Biochemist: The target is a type II toxin-antitoxin system RelE/ParE family toxin from Hyphomicrobiales: MARLLFTQAARADLADAVNWYDTHAPHVVPQFRDALRSALIRIAENPKQFPPALKNTRRALLRRFPYILVFREMHDAVYVVAVFHTSRDPLIWKRRS

The starting binder is a nanobody, numbered sequentially: EVQLVESGGGTVQPGGSLRLSCEVSGTVFDSASYGWDRQAPGKQRELVATINWLDIPVYADSVKGRFAISRDKDKNTVYLEMNNLKPEDTAVYYCDVAQDLGERFGPEHSWGQGTQVTVSS

Folding the sequences together gives this model.
């Protein structure tokens, strides 16, 4: 079990995703939040269950939504460093580290 | 400066319940993570429960289903409701706030002085 934190960039990513659904499909926002909650709990419980990615990160795909959480274990915490749509360039978060 | 004051500890019989409180004062970012750690005599400190700024609770396997963490933002207070207490839960319980100061520095932690929980028959 690990303490979960978000970088400023990851918080902005999340706000953008929620705002997009709130604008285009507001009835979906509760389901998106539920998918996010489920993924974050699994990450905090056991971050190593998720596949590695670039720069000592791991990635978790949200259930039933085309979004990926990118996170890194650091010190005594797990940092979410990006939240992005699967159709976007995965190198968007690379410049953040 | 962040200050944390725990209360609500005590002695209970196995199967009993306690509610711990942690009053948080000072400047805390909206994105902070709040938690409870515990340390039994001769053992390493362990993370028991956390709740983040999205109000997502996470629990250690040893307490899942028995403990509940919550926040009251208006009172700046974090709670740990402990039910069906066991002798193994005997420890000093510490409230903790972790804040991101930049991921390369790691999280900044603020700790309380702790409150004793003793479960004995």
């Amino acid at each position: 079990m690990a303490r979960l934190l978000f970088t400023q960039a990851a918080r902005a990513d999340l706000a953008d995703a929620v705002n997009w659904y709130d604008t285009h499909a507001p009835h979906v926002v509760p389901q998106f939040r539920d998918a996010l909650r489920s993924a974050l709990i699994r990450i905090a419980e056991n971050p190593k269950q998720f596949p590695p990615a670039l720069k000592n990160t791991r990635r978790a795909l949200l259930r039933r939504f085309p979004y990926i959480l990118v996170f890194r274990e650091m010190h005594d915490a797990v940092y979410v460093v990006a939240v992005f749509h699967t159709s976007r360039d995965p190198l968007i978060w690379k410049r953040r580290s | 400066e962040v200050q944390l004051v725990e209360s609500g500890g005590g002695t209970v019989q196995p199967g009993g319940s306690l509610r711990l409180s942690c009053e948080v004062s000072g400047t805390v970012f909206d994105s902070a993570s709040y938690g409870w750690d515990r340390q039994a005599p001769g053992k390493q400190r362990e993370l028991v429960a956390t709740i983040n700024w999205l109000d997502i609770p996470v629990y250690a396997d040893s307490v899942k289903g028995r403990f509940a963490i919550s926040r009251d933002k208006d009172k700046n207070t974090v709670y740990l409701e402990m039910n069906n207490l066991k002798p193994e839960d005997t420890a000093v319980y510490y409230c903790d706030v972790a804040q991101d100061l930049g991921e390369r520095f790691g999280p900044e932690h603020s700790w309380g002085q702790g409150t004793q929980v003793t479960v004995s028959s």

Structural biologist: Every structure and binding outcome here is a computational prediction, not a measurement.

Biochemist: Tell me whether G35D+D96E affects binding.

Structural biologist: It seems to: predicted binding weakens sharply. Binder D96 starts with a salt bridge to target R3, which G35 just grazes. The mutant has no reliable pose, perhaps because two carboxylates crowd that arginine.

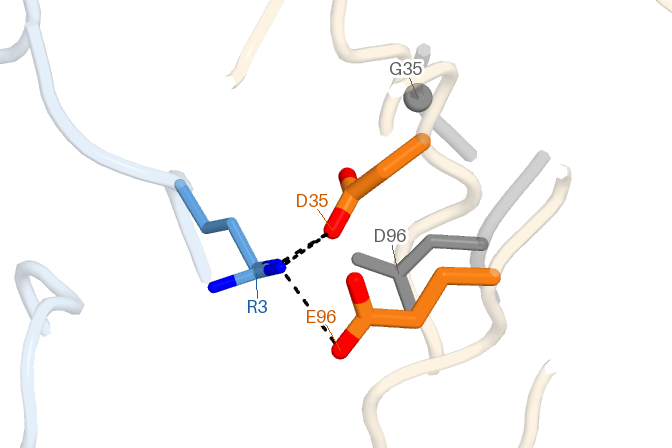
G35D+D96E beside target R3, with old side chains gray, new ones orange and target residues blue. Only one of the repeated predictions is pictured each time, with dashes for its possible hydrogen bonds; only those that persist from model to model count as bonds in the text.

Biochemist: Is W53Y+P57T likely to hurt the interaction?

Structural biologist: No, it is predicted to help, and becomes the running best. In CDR2, Y53 keeps tryptophan's packing against target F6 and R11 but loses L14, while position 57 stays peripheral. Binder N52 gains contact with F6, but hydrogen bonds to target R37 and Y79 disappear, so the contacts don't readily explain the gain.

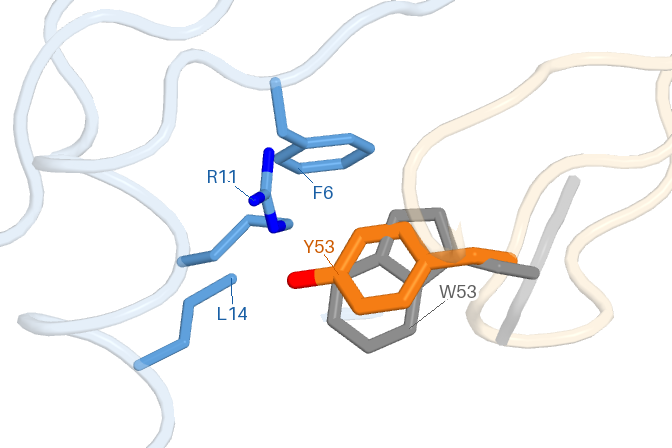
W53Y beside target F6, R11 and L14.

Biochemist: Could S33V+I56E weaken the interaction?

Structural biologist: Yes, severely, according to the prediction. Binder S33 skims target R3, L4 and L5, while I56 rests against helical R37, L40 and I41. No dependable pose emerges, and glutamate may be too polar for that largely greasy patch.

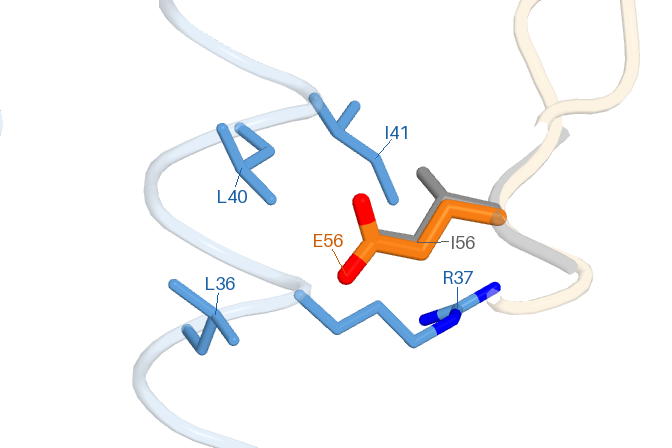
I56E overlaid on the earlier pose, near target R37, L40 and I41.

Biochemist: After S33V+I56V, does the binder bind more or less avidly?

Structural biologist: Far less avidly in the model, again without a convincing pose. Valine keeps position 56 hydrophobic, which casts suspicion on the shared S33V, although shortening I56 could also cost packing.

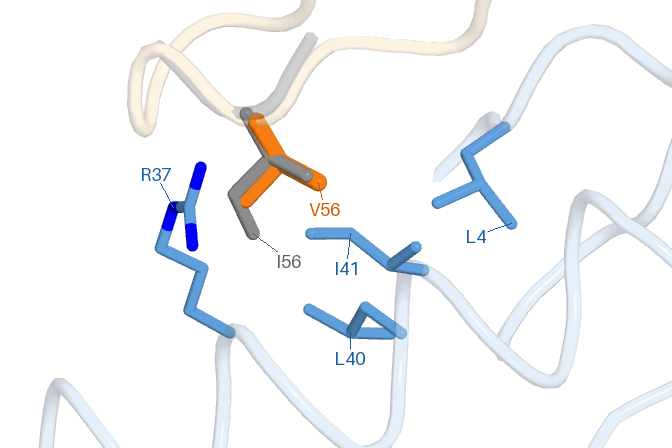
I56V overlaid on the earlier pose, near target L4, R37, L40 and I41.

Biochemist: Is S31D+I56T+D100Y+P107S an upgrade or a downgrade?

Structural biologist: A large predicted downgrade. Besides I56, it alters binder S31 against target R11, D100 against Y79, and P107 against L5, A77 and Y79. With several patches changed and the pose uncertain, I can't single out a replacement.

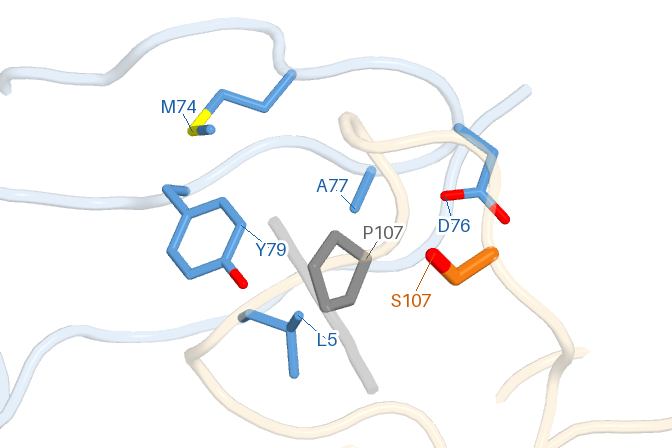
P107S overlaid on the earlier pose, near target L5, A77 and Y79.

Biochemist: Tell me whether Y53D+I56T affects binding.

Structural biologist: It seems to: computed binding is much weaker. Binder D53 forms a salt bridge with target R11 but gives up the ring's packing on F6 and R11. T56 retains target L40 and I41 but loses R37. The charge pair apparently cannot repay the lost packing.

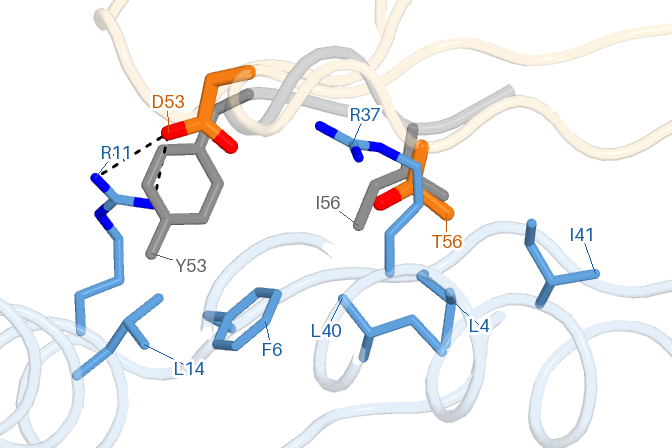
Y53D+I56T beside target F6, R11, R37, L40 and I41.

Biochemist: Is Y59L+D96G likely to hurt the interaction?

Structural biologist: Yes, it is expected to hurt badly, leaving no trustworthy pose. Binder Y59 only brushes target M1, whereas D96 packs and pairs with target R3, so removing that carboxylate is the likelier cause.

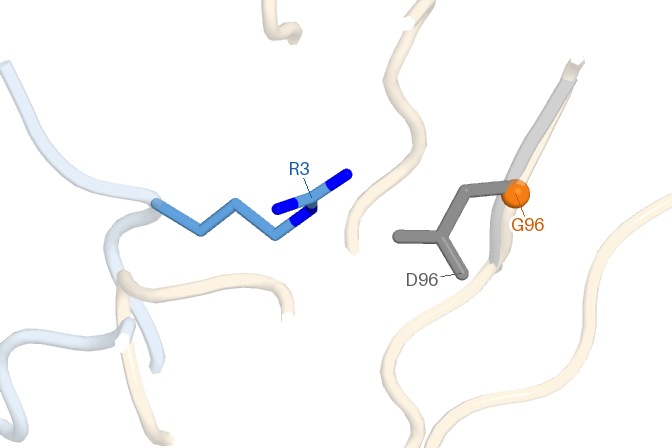
D96G overlaid on the earlier pose, near target R3.

Biochemist: Could V58I+Q99K+D100G+E103G weaken the interaction?

Structural biologist: Yes, predicted binding falls. Binder I58 trades target I41 for L4, and position 99 remains marginal. The CDR3 glycines remove D100's packing on target Y79, plus E103's contact with T7 and salt bridge to R72, which plausibly explains the decline.

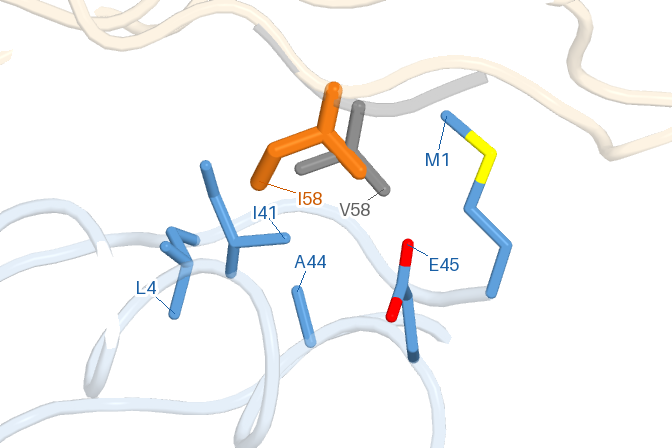
V58I beside target M1, L4, I41 and A44.

Biochemist: After S33E+A98L+G106S+P107S, does the binder bind more or less avidly?

Structural biologist: More avidly, the prediction suggests, making this the running best. Binder positions 33, 98 and 106 previously made only glancing contact. Now E33 forms a salt bridge with target R3 and a hydrogen bond to L4's backbone, while L98 lies against R3 and L5. Longer side chains seem to reach this strand better.

Binder S106 gains a backbone hydrogen bond with target Y79, S107 exchanges proline's packing for a hydrogen bond to D76, and F105 gains contact with R72 and M74. Binder D37 loses its salt bridge to R3. The credit belongs to the replacements as a set.

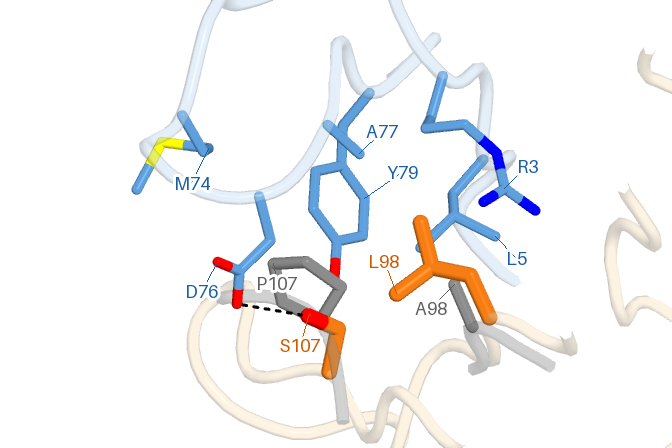
P107S+A98L beside target R3, L5, D76 and Y79.

Biochemist: Is T50Y+Y53M+L98F+S107N an upgrade or a downgrade?

Structural biologist: A steep downgrade in modelled binding, with no clear pose. Binder T50 and L98 both touch target R3, so two aromatic rings may overcrowd it. The mutant also removes Y53's ring from target F6 and changes the serine bonded to D76.

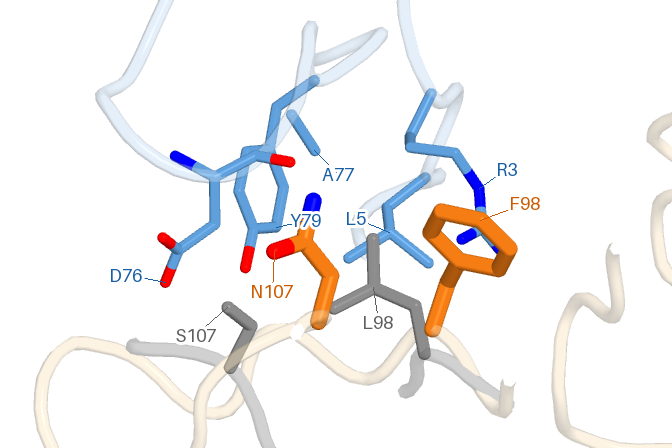
L98F+S107N overlaid on the earlier pose, near target R3, L5 and D76.

Biochemist: Tell me whether Y53V+D100G affects binding.

Structural biologist: It seems to: predicted binding drops greatly, and the placement becomes uncertain. Valine probably cannot span target F6 and R11 as tyrosine does, and glycine has no side chain to lay against target Y79.

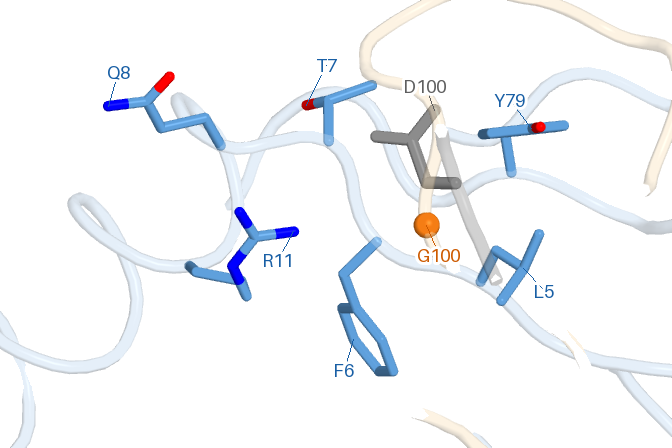
D100G overlaid on the earlier pose, near target L5, T7 and Y79.

Biochemist: Is L98P+D100T+S106R+S107T likely to hurt the interaction?

Structural biologist: Yes, the computed loss is large. Binder P98 loses target L5, R106 loses the backbone hydrogen bond with Y79, and T100 still touches Y79. T107 swaps target D76 for L5 packing and hydrogen bonds with Y79. Binder D37 regains its salt bridge to R3 while E33 loses its own, suggesting that CDR3 changes can unsettle CDR1.

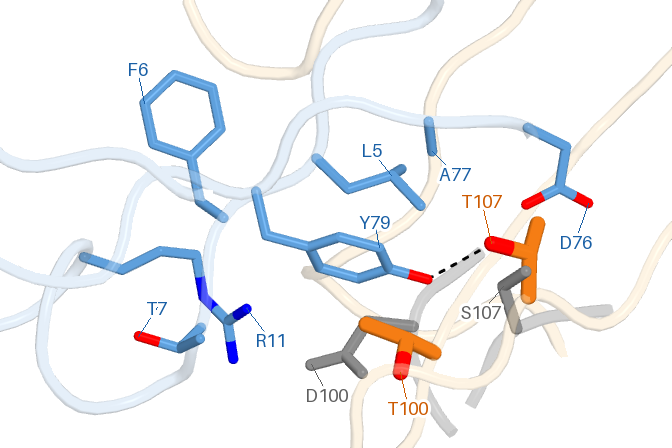
S107T+D100T beside target L5, D76 and Y79.

Biochemist: Could T50G+N52R+D96S+F105W weaken the interaction?

Structural biologist: Yes, it is predicted to weaken it drastically, with no credible pose. Binder N52 hardly reaches target F6, but T50 and D96 both hold R3, and F105 nestles against R72, M74, Y79 and V81. Stripping R3's partners or enlarging that ring could each be responsible.

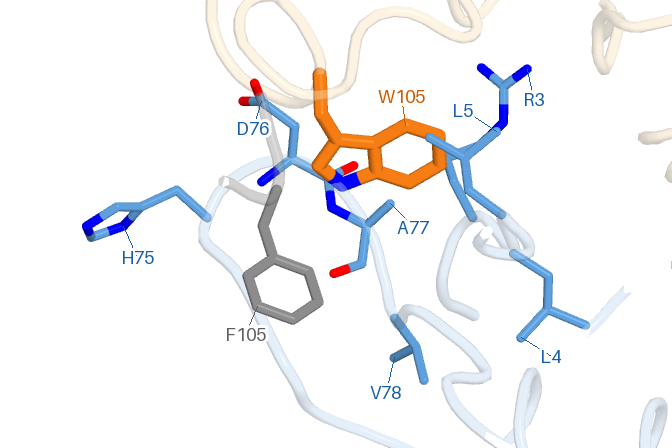
F105W overlaid on the earlier pose, with target L5, H75, D76 and A77.

Biochemist: After E33L+D55G, does the binder bind more or less avidly?

Structural biologist: Much less avidly, by prediction, and the pose is unresolved. Leucine cannot reproduce E33's salt bridge with target R3 or its side-chain hydrogen bonding. Binder D55 merely skirts target R37, so E33L looks more suspect, though glycine might loosen CDR2.

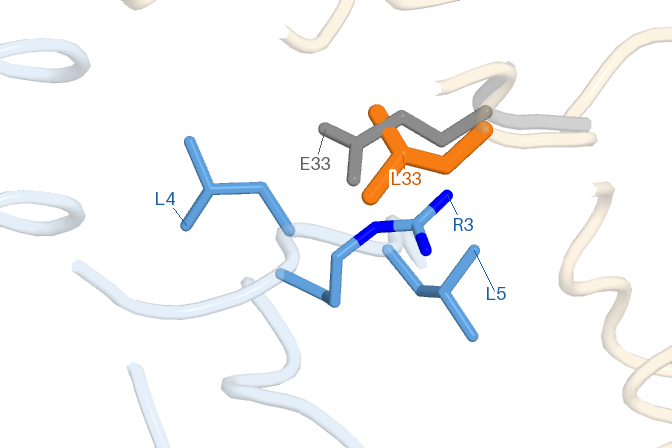
E33L overlaid on the earlier pose, near target R3, L4 and L5.

Biochemist: Is S31Y+Y53I+L98V+S107D an upgrade or a downgrade?

Structural biologist: A major computed downgrade, without a reliable pose. Binder D107 might repel target D76, serine's former partner. I53 and V98 may underfill the contacts with target F6 and L5, while Y31 adds bulk beside R11.

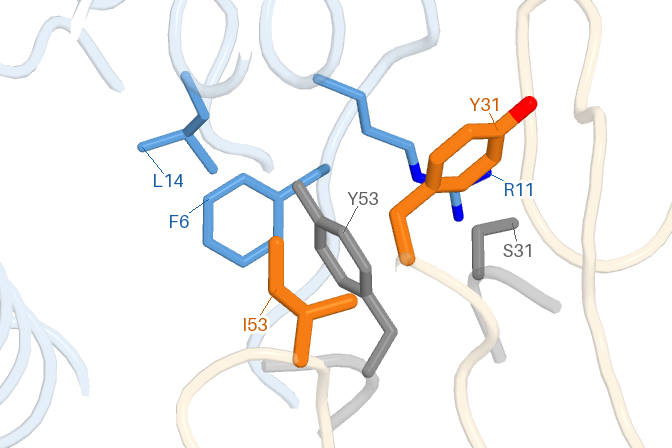
Y53I+S31Y overlaid on the earlier pose, near target F6, R11 and L14.

Biochemist: Tell me whether G35D+L98F+D100E+F105R affects binding.

Structural biologist: It seems to: expected binding is far weaker, with no settled pose. Binder R105 would put positive charge where phenylalanine meets target R72. D35 and F98 may crowd target R3, and E100 lengthens the side chain against Y79. Their separate effects are unknown.

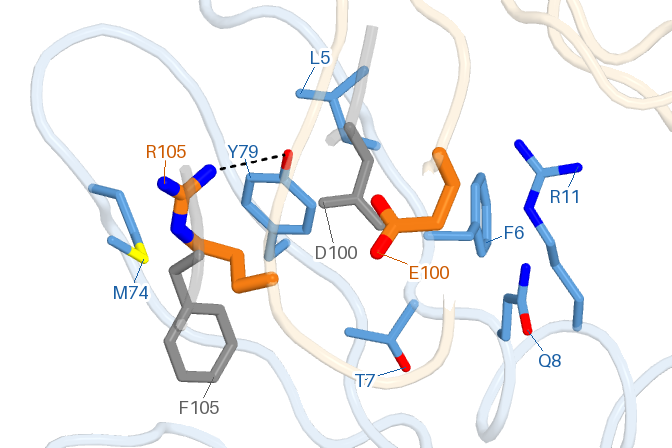
F105R+D100E overlaid on the earlier pose, near target T7, M74 and Y79.

Biochemist: Which design is best overall?

Structural biologist: The one carrying S33E+W53Y+P57T+A98L+G106S+P107S, with a confidently modelled interface and far better predicted binding than the start: EVQLVESGGGTVQPGGSLRLSCEVSGTVFDSAEYGWDRQAPGKQRELVATINYLDITVYADSVKGRFAISRDKDKNTVYLEMNNLKPEDTAVYYCDVLQDLGERFSSEHSWGQGTQVTVSS

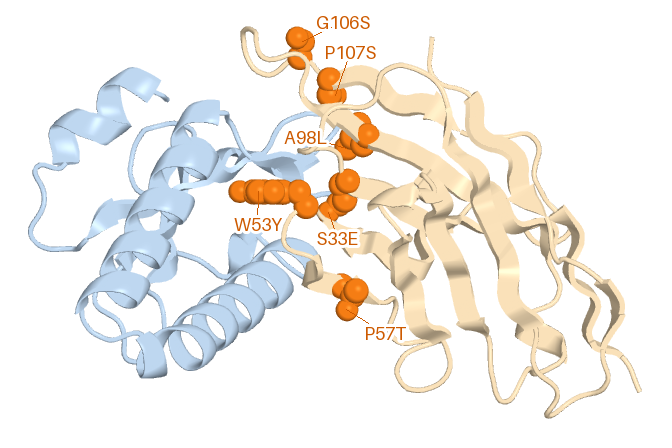
The final complex, with the target pale blue, the binder pale orange and side chains changed from the start as orange spheres.

Biochemist: What does this target want from a binder?

Structural biologist: The predictions favor surrounding target R3 with the binder's acidic E33 and D96, compact T50 and aliphatic L98. They favor tyrosine at 53 against target F6 and R11, and hydrophobic I56 and V58 along the helix spanning R37 to A44. In CDR3, they favor D100 against target Y79, phenylalanine at 105 against M74 and V81, and small polar serines at 106 and 107.

They disfavor mutants that remove R3's partners, add bulk around it, make positions 56 or 105 polar, or cut contacting side chains to glycine. Because the replacements come in combinations, each single-position preference remains an inference.